The starting design was a nanobody set against a largely helical surface of a DUF2624 domain-containing protein from the Terrabacteria group.

Target sequence: MNIYLISEYVNRLKKSDITYYAEKQGISLDKEEIELIYNYIKKDYKTIIYGNPKDILNEIKFKVKPLTYNKIENLYIKFKDKIDMFTQNIREG

Starting nanobody: QVQLQESGGGLVQAGGSLRLSCAASGRTYSIFILGWFRQAPGKEREFVAAIWVVNGITNYADSVKGRFTISRDNAKNTVYLQMNSLKPEDTAVYYCAALNLFFFLFAEVYWGQGTQVTVSS

Here is the predicted structure of the unmutated complex.
């Protein structure tokens, strides 16, 4: 198992993995939402993980149920907080 | 799911060098950031250095830039902190940390138990 395998992990990702992990987070996705999220991950994972996914989140906002979007946004906020621990951001508050 | 074990701490004179190691075991394939933090007596834990696993980008606290180098060995699931030009202010317990990405935005931080570094005048 090798660390550059994040791209290989994404390449192996199945739609059932999305359902599994979403359920662990208390997110119930319908078939259309699973397809949408799968496609964003396959295409845009680098932007989502390493960059600024603001535009992607704005697109998702209008394509999923509002409660689903709220949970996705909260998951991103928690993820960003953990990333910030390792980047030493100098910000007020 | 991930266990981290630091080693290499000890007593060293100011101006000296020390190399810390952190061995990762368990679900190591999902680690995407490895780093070092430290906590001096009476102070909060503070960030020291990190390395992004996929692209090797590094980040350092201002107080250690130019003196400390983070590196890793993919074959051994090990991250290192080379500490040069040590100062008494570097005295702390040093913790290895891993940010694991299990699925898309679902991530957890795992911590080692720490290794003491003492820098004498």
């Amino acid at each position: 198992m090798n660390i550059y395998l994040i791209s290989e992990y994404v390449n192996r990702l199945k739609k059932s993995d999305i359902t599994y992990y979403a359920e662990k987070q208390g997110i119930s996705l319908d078939k259309e939402e699973i397809e949408l999220i799968y496609n964003y991950i396959k295409k845009d994972y680098k932007t989502i993980i390493y960059g600024n996914p603001k535009d992607i989140l704005n697109e998702i906002k209008f394509k999923v149920k509002p409660l689903t979007y709220n949970k996705i946004e909260n998951l991103y906020i928690k993820f960003k907080d953990k990333i910030d621990m390792f980047t030493q951001n100098i910000r007020e508050g | 799911q991930v266990q981290l074990q630091e080693s290499g701490g000890g007593l060293v004179q100011a101006g000296g060098s020390l190399r810390l190691s952190c061995a990762a075991s368990g679900r190591t394939y999902s680690i995407f950031i490895l780093g070092w933090f430290r906590q001096a007596p009476g102070k909060e834990r503070e960030f020291v250095a990190a390395i992004w696993v996929v692209n090797g980008i590094t980040n350092y606290a201002d107080s250690v830039k130019g003196r400390f180098t983070i590196s890793r060995d993919n074959a051994k699931n090990t991250v290192y902190l080379q500490m040069n030009s040590l100062k008494p202010e570097d005295t702390a317990v040093y913790y290895c940390a891993a940010l694991n990405l299990f699925f898309f935005l679902f991530a957890e931080v795992y911590w080692g138990q720490g290794t003491q570094v003492t820098v004498s005048s």

Residues are numbered sequentially along each chain, without an antibody scheme. The binder's CDR3 loop laid F103, F104 and L105 across hydrophobic target residues including I18, I41, I48 and F79. Its CDR1 placed F32 beside target I6, while framework residues F37 and F47 helped surround target F86.

All structures were computed, and each effect reflects a prediction model's rating of the interface, with nothing measured. Every step was compared with the baseline, the best design up to that point.

The first step, F32K, replaced a ring that lay against target I6, I49, F79 and I83. The variant underperformed in silico. Lysine only grazed target I49, suggesting that a charged group was a poor partner for this nonpolar patch.

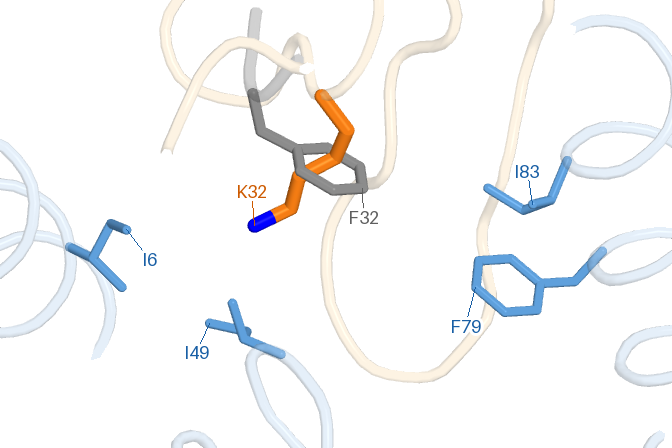
F32K beside target I6, I49, F79 and I83, with the old side chain gray, the new one orange and target residues blue. In every panel, a dashed line is a polar contact in that particular model; a bond that most other predictions lack is treated as absent in the text.

F106D changed a CDR3 residue that had rested on target Q25. The predicted effect was positive, and D106 entered the baseline. Aspartate met target Y21 and hydrogen-bonded to it, while the backbone of binder F104 gained a bond to target Y9. A polar partner for the tyrosine probably served better than the ring had, although some CDR1 and CDR2 contacts were lost.

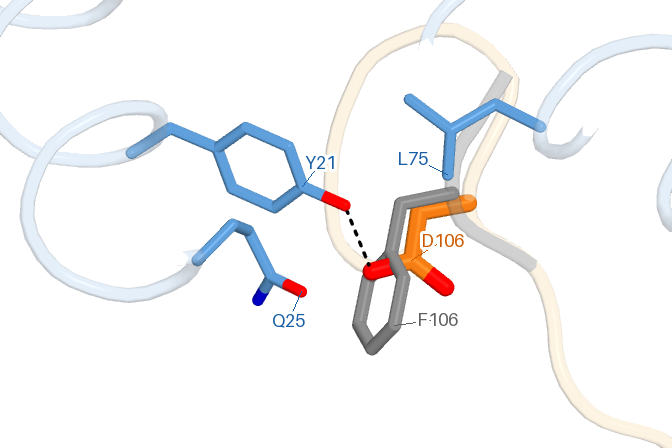
F106D with target Y21, Q25 and L75.

Besides that backbone bond, binder F104 touched target I41, Y45, I48 and I49. With F104I, the prediction was essentially unchanged, and phenylalanine stayed. Isoleucine still reached the target isoleucines but lost Y45 and the bond to Y9. A new backbone bond from binder F102 to target Y9 may have compensated.

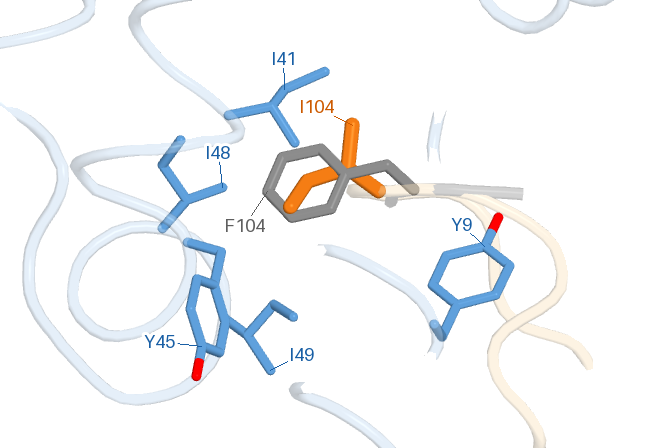
F104I among target Y9, I41, Y45, I48 and I49.

Next door, F103P removed a ring nestled against target L13, D17, I18 and Y21. This mutation was predicted to weaken binding. Proline touched only target Y9 and Y21, and binder F104 lost its backbone bond. Proline's short reach and constrained backbone could both have contributed.

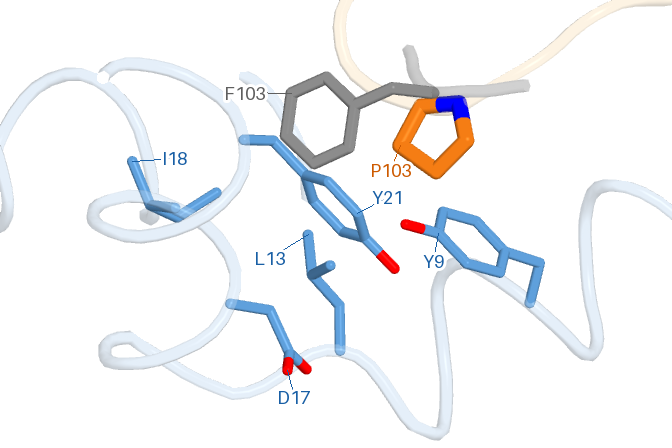
F103P with target Y9, L13, D17, I18 and Y21.

F104L returned to the ring lying among target Y45 and the nearby isoleucines. It came out behind in the prediction. Leucine kept the same partners that isoleucine had, but no replacement bond to target Y9 appeared, and binder D106 lost its bond to target Y21. Side-chain shape therefore seemed to matter along with hydrophobicity.

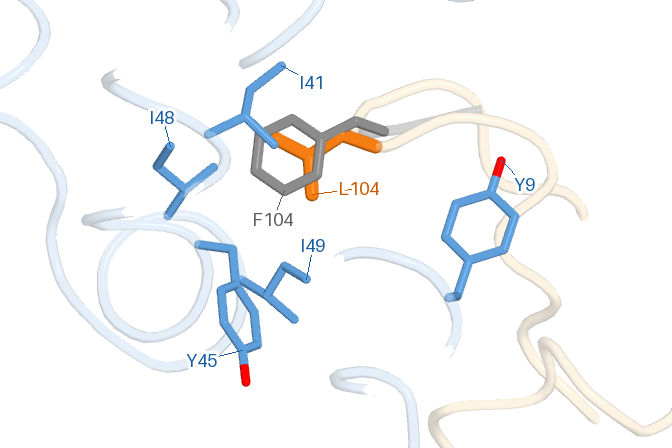
F104L among target Y9, I41, Y45, I48 and I49.

F32R exchanged a residue that now contacted target I6, F79 and I83. The result was expected to be a weaker binder. Arginine reached only target I49, and the nanobody shifted, drawing its F103 away from target D17, I18 and Y21. As with lysine, the patch appeared to disfavor a positive charge.

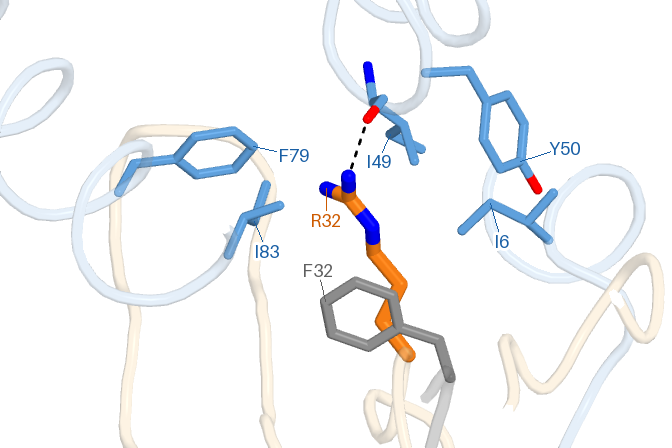
F32R near target I6, I49, Y50, F79 and I83.

The next step combined Y29V+V54Q+A107F. Binder Y29 had contacted target Y4, including a bond between backbones, and V54 had touched target L5. Binder A107 sat on target F79 with a backbone bond to target K82. The combination underperformed in silico. Valine stayed on target Y4 without the bond, glutamine bonded to the backbone of target I6, and phenylalanine spread to target L75 and K78 but lost the K82 bond. The missing backbone bonds may have outweighed the gains, though no mutation was isolated.

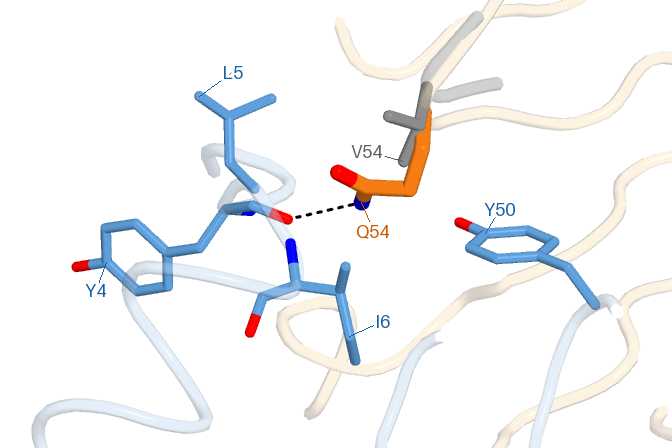
V54Q with target Y4, L5, I6 and Y50.

In W52R+F103Y+L105S, the original tryptophan had touched target Y50 and I83, the phenylalanine target L13, D17, I18 and Y21, and the leucine target I48, Y76 and F79. The predicted effect was strongly negative. The model could not place this nanobody reliably, so its contacts were unknown. Making several nonpolar contact residues more polar at once was a plausible cause.

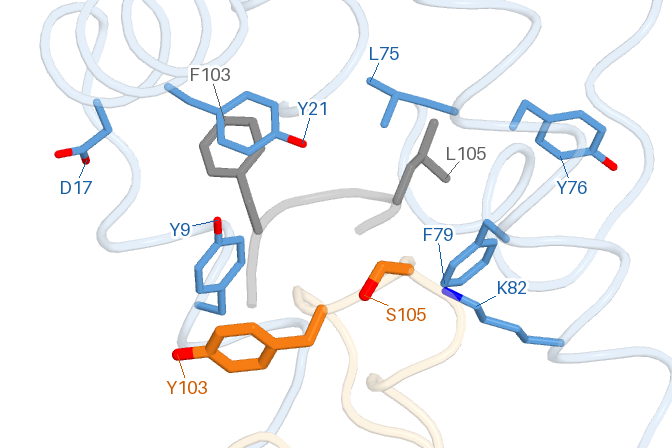
L105S and F103Y, with the variant laid onto the earlier design's pose, near target Y9, D17, Y21, L75, Y76, F79 and K82.

F32L put leucine in place of the ring contacting target I6, F79 and I83. It outperformed the baseline in silico and was carried forward with D106. Leucine kept target I6 and F79 and gave up I83, so the contacts alone did not explain the gain. A smaller side chain that remained nonpolar may simply have fitted more easily.

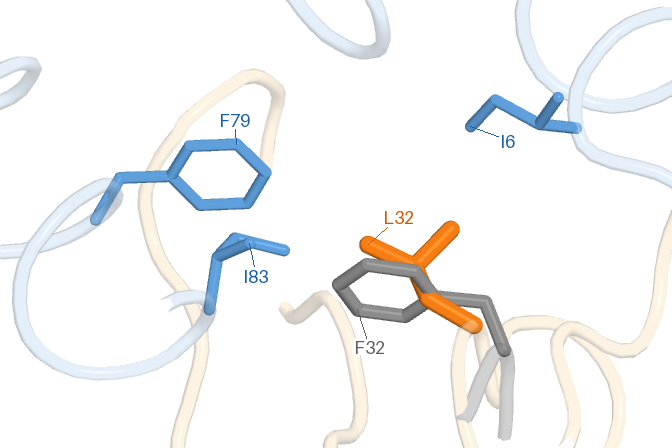
F32L against target I6, F79 and I83.

L34W+F104M+A107S altered a leucine that skimmed target I3, the ring beside target Y45, and the alanine on target F79. Together they were predicted to weaken binding. Tryptophan hardly reached target F86, methionine retained only target I41 and I48, and serine traded target F79 for another bond to K82. Binder D106 also left target Y21. Looser CDR3 packing was a likely factor, but the mutations' shares could not be separated.

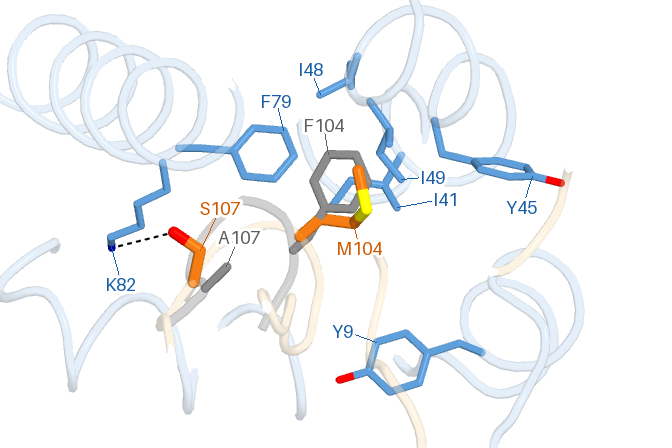
F104M and A107S with target Y9, I41, Y45, I48, I49, F79 and K82.

F104S, on its own, replaced the ring spanning target I41, Y45, I48 and I49. The variant came out far behind in the prediction. Serine touched only target Y21, the backbone bond to target Y9 vanished, and binder F103 and L105 also lost contacts. This suggested that a bulky hydrophobic residue at 104 seated the surrounding loop.

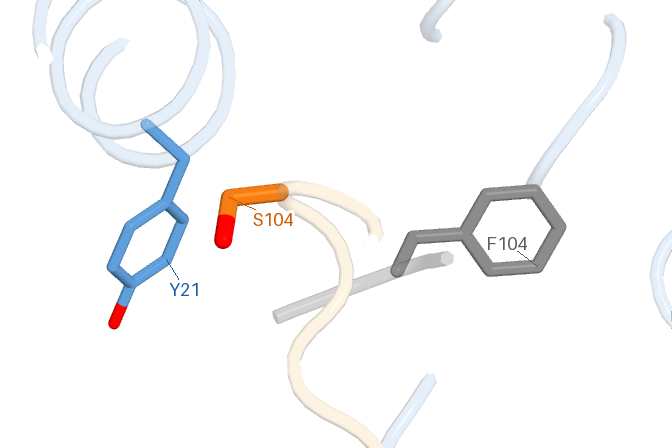
F104S near target Y21, with the old binder laid onto the new pose.

G35N added a side chain where CDR1 had only brushed target F86. Its predicted effect was negative. Asparagine lay against F86 and bonded to its backbone, but binder F37 lost target M85 and binder A50 lost F86. The added bulk may have disturbed the existing fit around the target's ring.

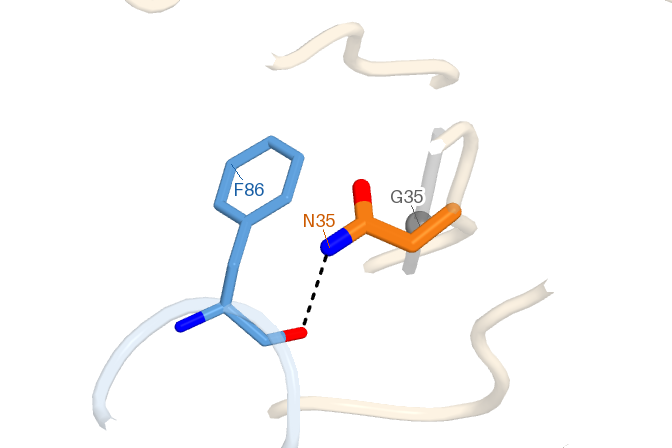
G35N beside target F86.

Another CDR1 glycine, in faint contact with target M1, was changed by G26D. The variant performed about as well as the baseline in silico and was not retained. Aspartate found no lasting partner, consistent with a peripheral position.

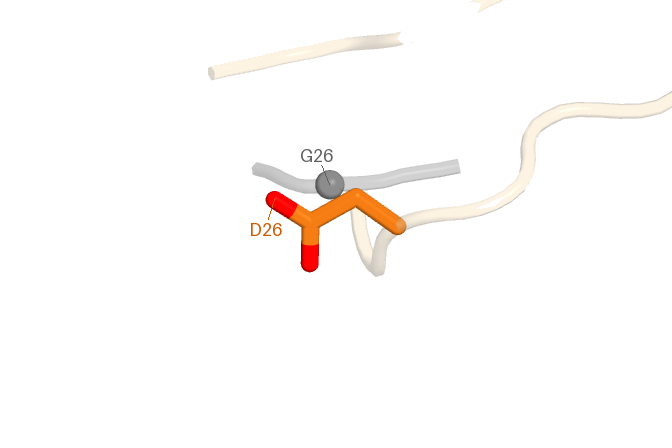
G26D, with no target residue close enough to be drawn.

Y29D+S30L+N100R replaced the tyrosine bonded to target Y4, a serine that scarcely touched Y4, and a CDR3 asparagine without a steady partner. This design was expected to be a stronger binder, and all three mutations joined the baseline. Binder L30 settled on target I6 and Y9, whereas D29 and R100 made no persistent contact. The leucine's packing offered the most visible explanation, though it was not tested alone.

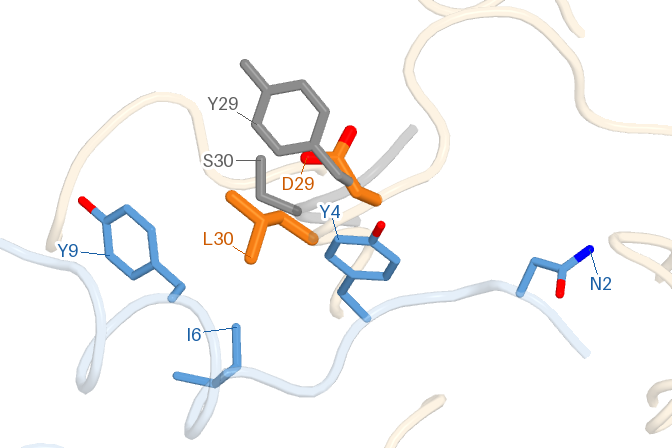
S30L and Y29D near target N2, Y4, I6 and Y9.

T28I+L30F+F104Y changed a threonine with no stable contact, the leucine on target I6 and Y9, and the ring among the target isoleucines. It underperformed by a wide margin in silico. Binder I28 reached target M1 and I3, F30 exchanged target I6 for Y4, and Y104 kept all of phenylalanine's partners. These contacts did not readily explain so large a drop; a hydroxyl in nonpolar surroundings at 104 was one possibility.

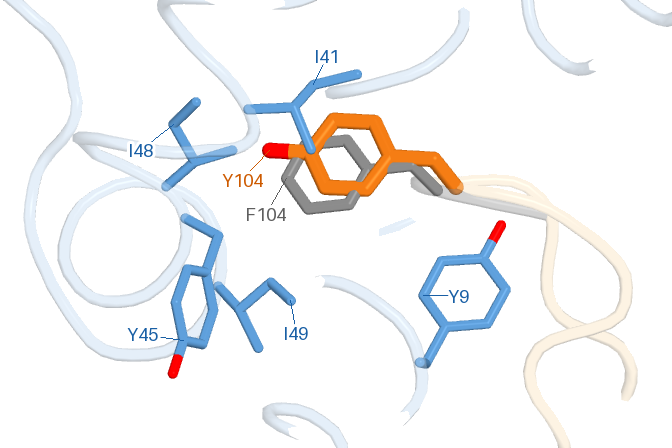
F104Y among target Y9, I41, Y45, I48 and I49.

In CDR2, I57K altered a residue with no regular partner on the target. The predicted effect was neutral, and the baseline stood. Lysine likewise stayed clear of the interface, which probably explained why the charge was tolerated.

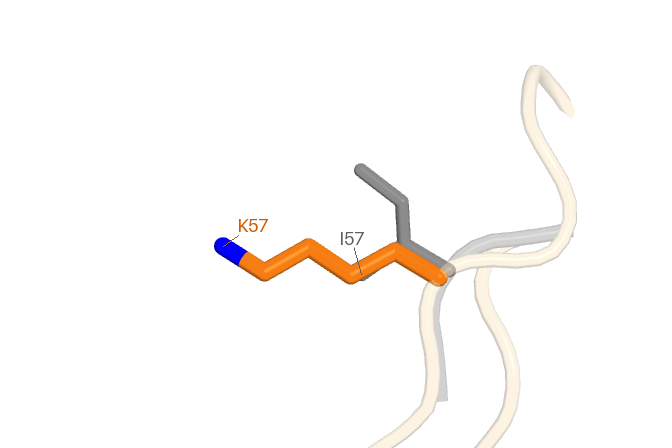
I57K, with no target residue near enough to show.

L30R+L32R+F104Q replaced the leucines covering target I6, Y9 and F79, together with the ring on target I41, Y45, I48 and I49. The set was predicted to weaken binding greatly. No dependable bound arrangement emerged. The result agreed with the earlier effects of charge at 32 and polarity at 104, while the role of R30 remained unresolved.

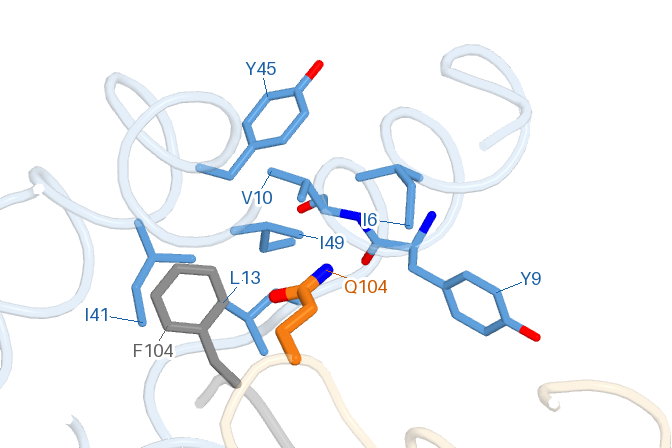
F104Q with target I6, Y9, V10, L13, I41, Y45 and I49.

I33V+F103M+A107D changed an isoleucine on target I83 and F86, the ring on target L13, D17, I18 and Y21, and the alanine by target F79 and K82. In the prediction it came out far behind. Valine lost target I83 and methionine lost target D17, while aspartate formed a salt bridge with target K82. Binder L105 also left target I48, and D106 lost its bond to target Y21. The salt bridge apparently could not offset the combined losses.

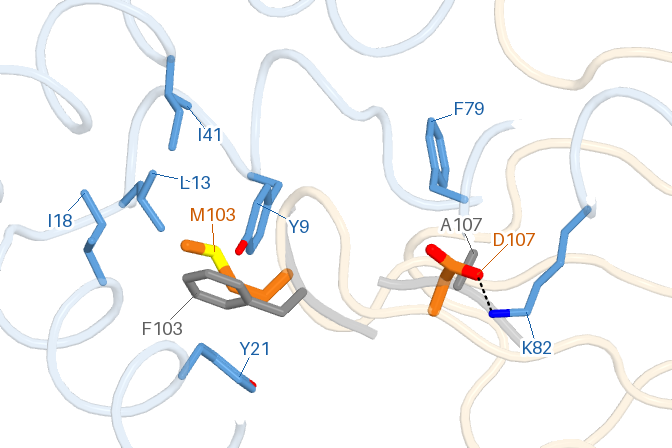
F103M and A107D with target Y9, L13, I18, Y21, I41, F79 and K82.

The best design overall carried Y29D+S30L+F32L+N100R+F106D. It far outperformed the starting nanobody in silico, and its interface was predicted with confidence.

Final nanobody: QVQLQESGGGLVQAGGSLRLSCAASGRTDLILILGWFRQAPGKEREFVAAIWVVNGITNYADSVKGRFTISRDNAKNTVYLQMNSLKPEDTAVYYCAALRLFFFLDAEVYWGQGTQVTVSS

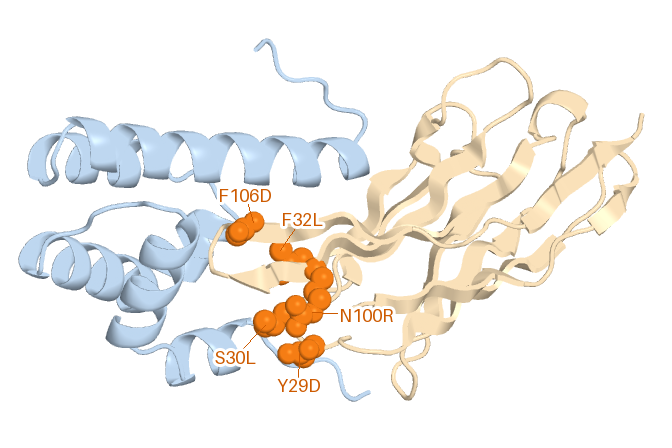
The final complex, with the target pale blue, the binder pale orange and side chains that differ from the start as orange spheres.

For this target, the predictions favored a hydrophobic CDR3 core: binder F103 against target L13, I18 and Y21, F104 against target I41, Y45, I48 and I49, and L105 against target I48, Y76 and F79. Of the replacements tried at 104, only isoleucine matched phenylalanine. Beside this core, they favored aspartate at 106 to hydrogen-bond with target Y21, and leucine at 32, and probably at 30, to cover target I6. Binder I33, F37, F47, A50, A97, L99 and V109 formed a nonpolar cradle for target F86, which fared better with glycine than asparagine at 35.

The predictions disfavored positive charge at binder position 32, proline at 103 and polar side chains at 104. Charge was tolerated at positions off the interface, such as 26 and 57, but a new hydrogen bond or salt bridge was no assurance of improvement when nonpolar packing was lost along with it.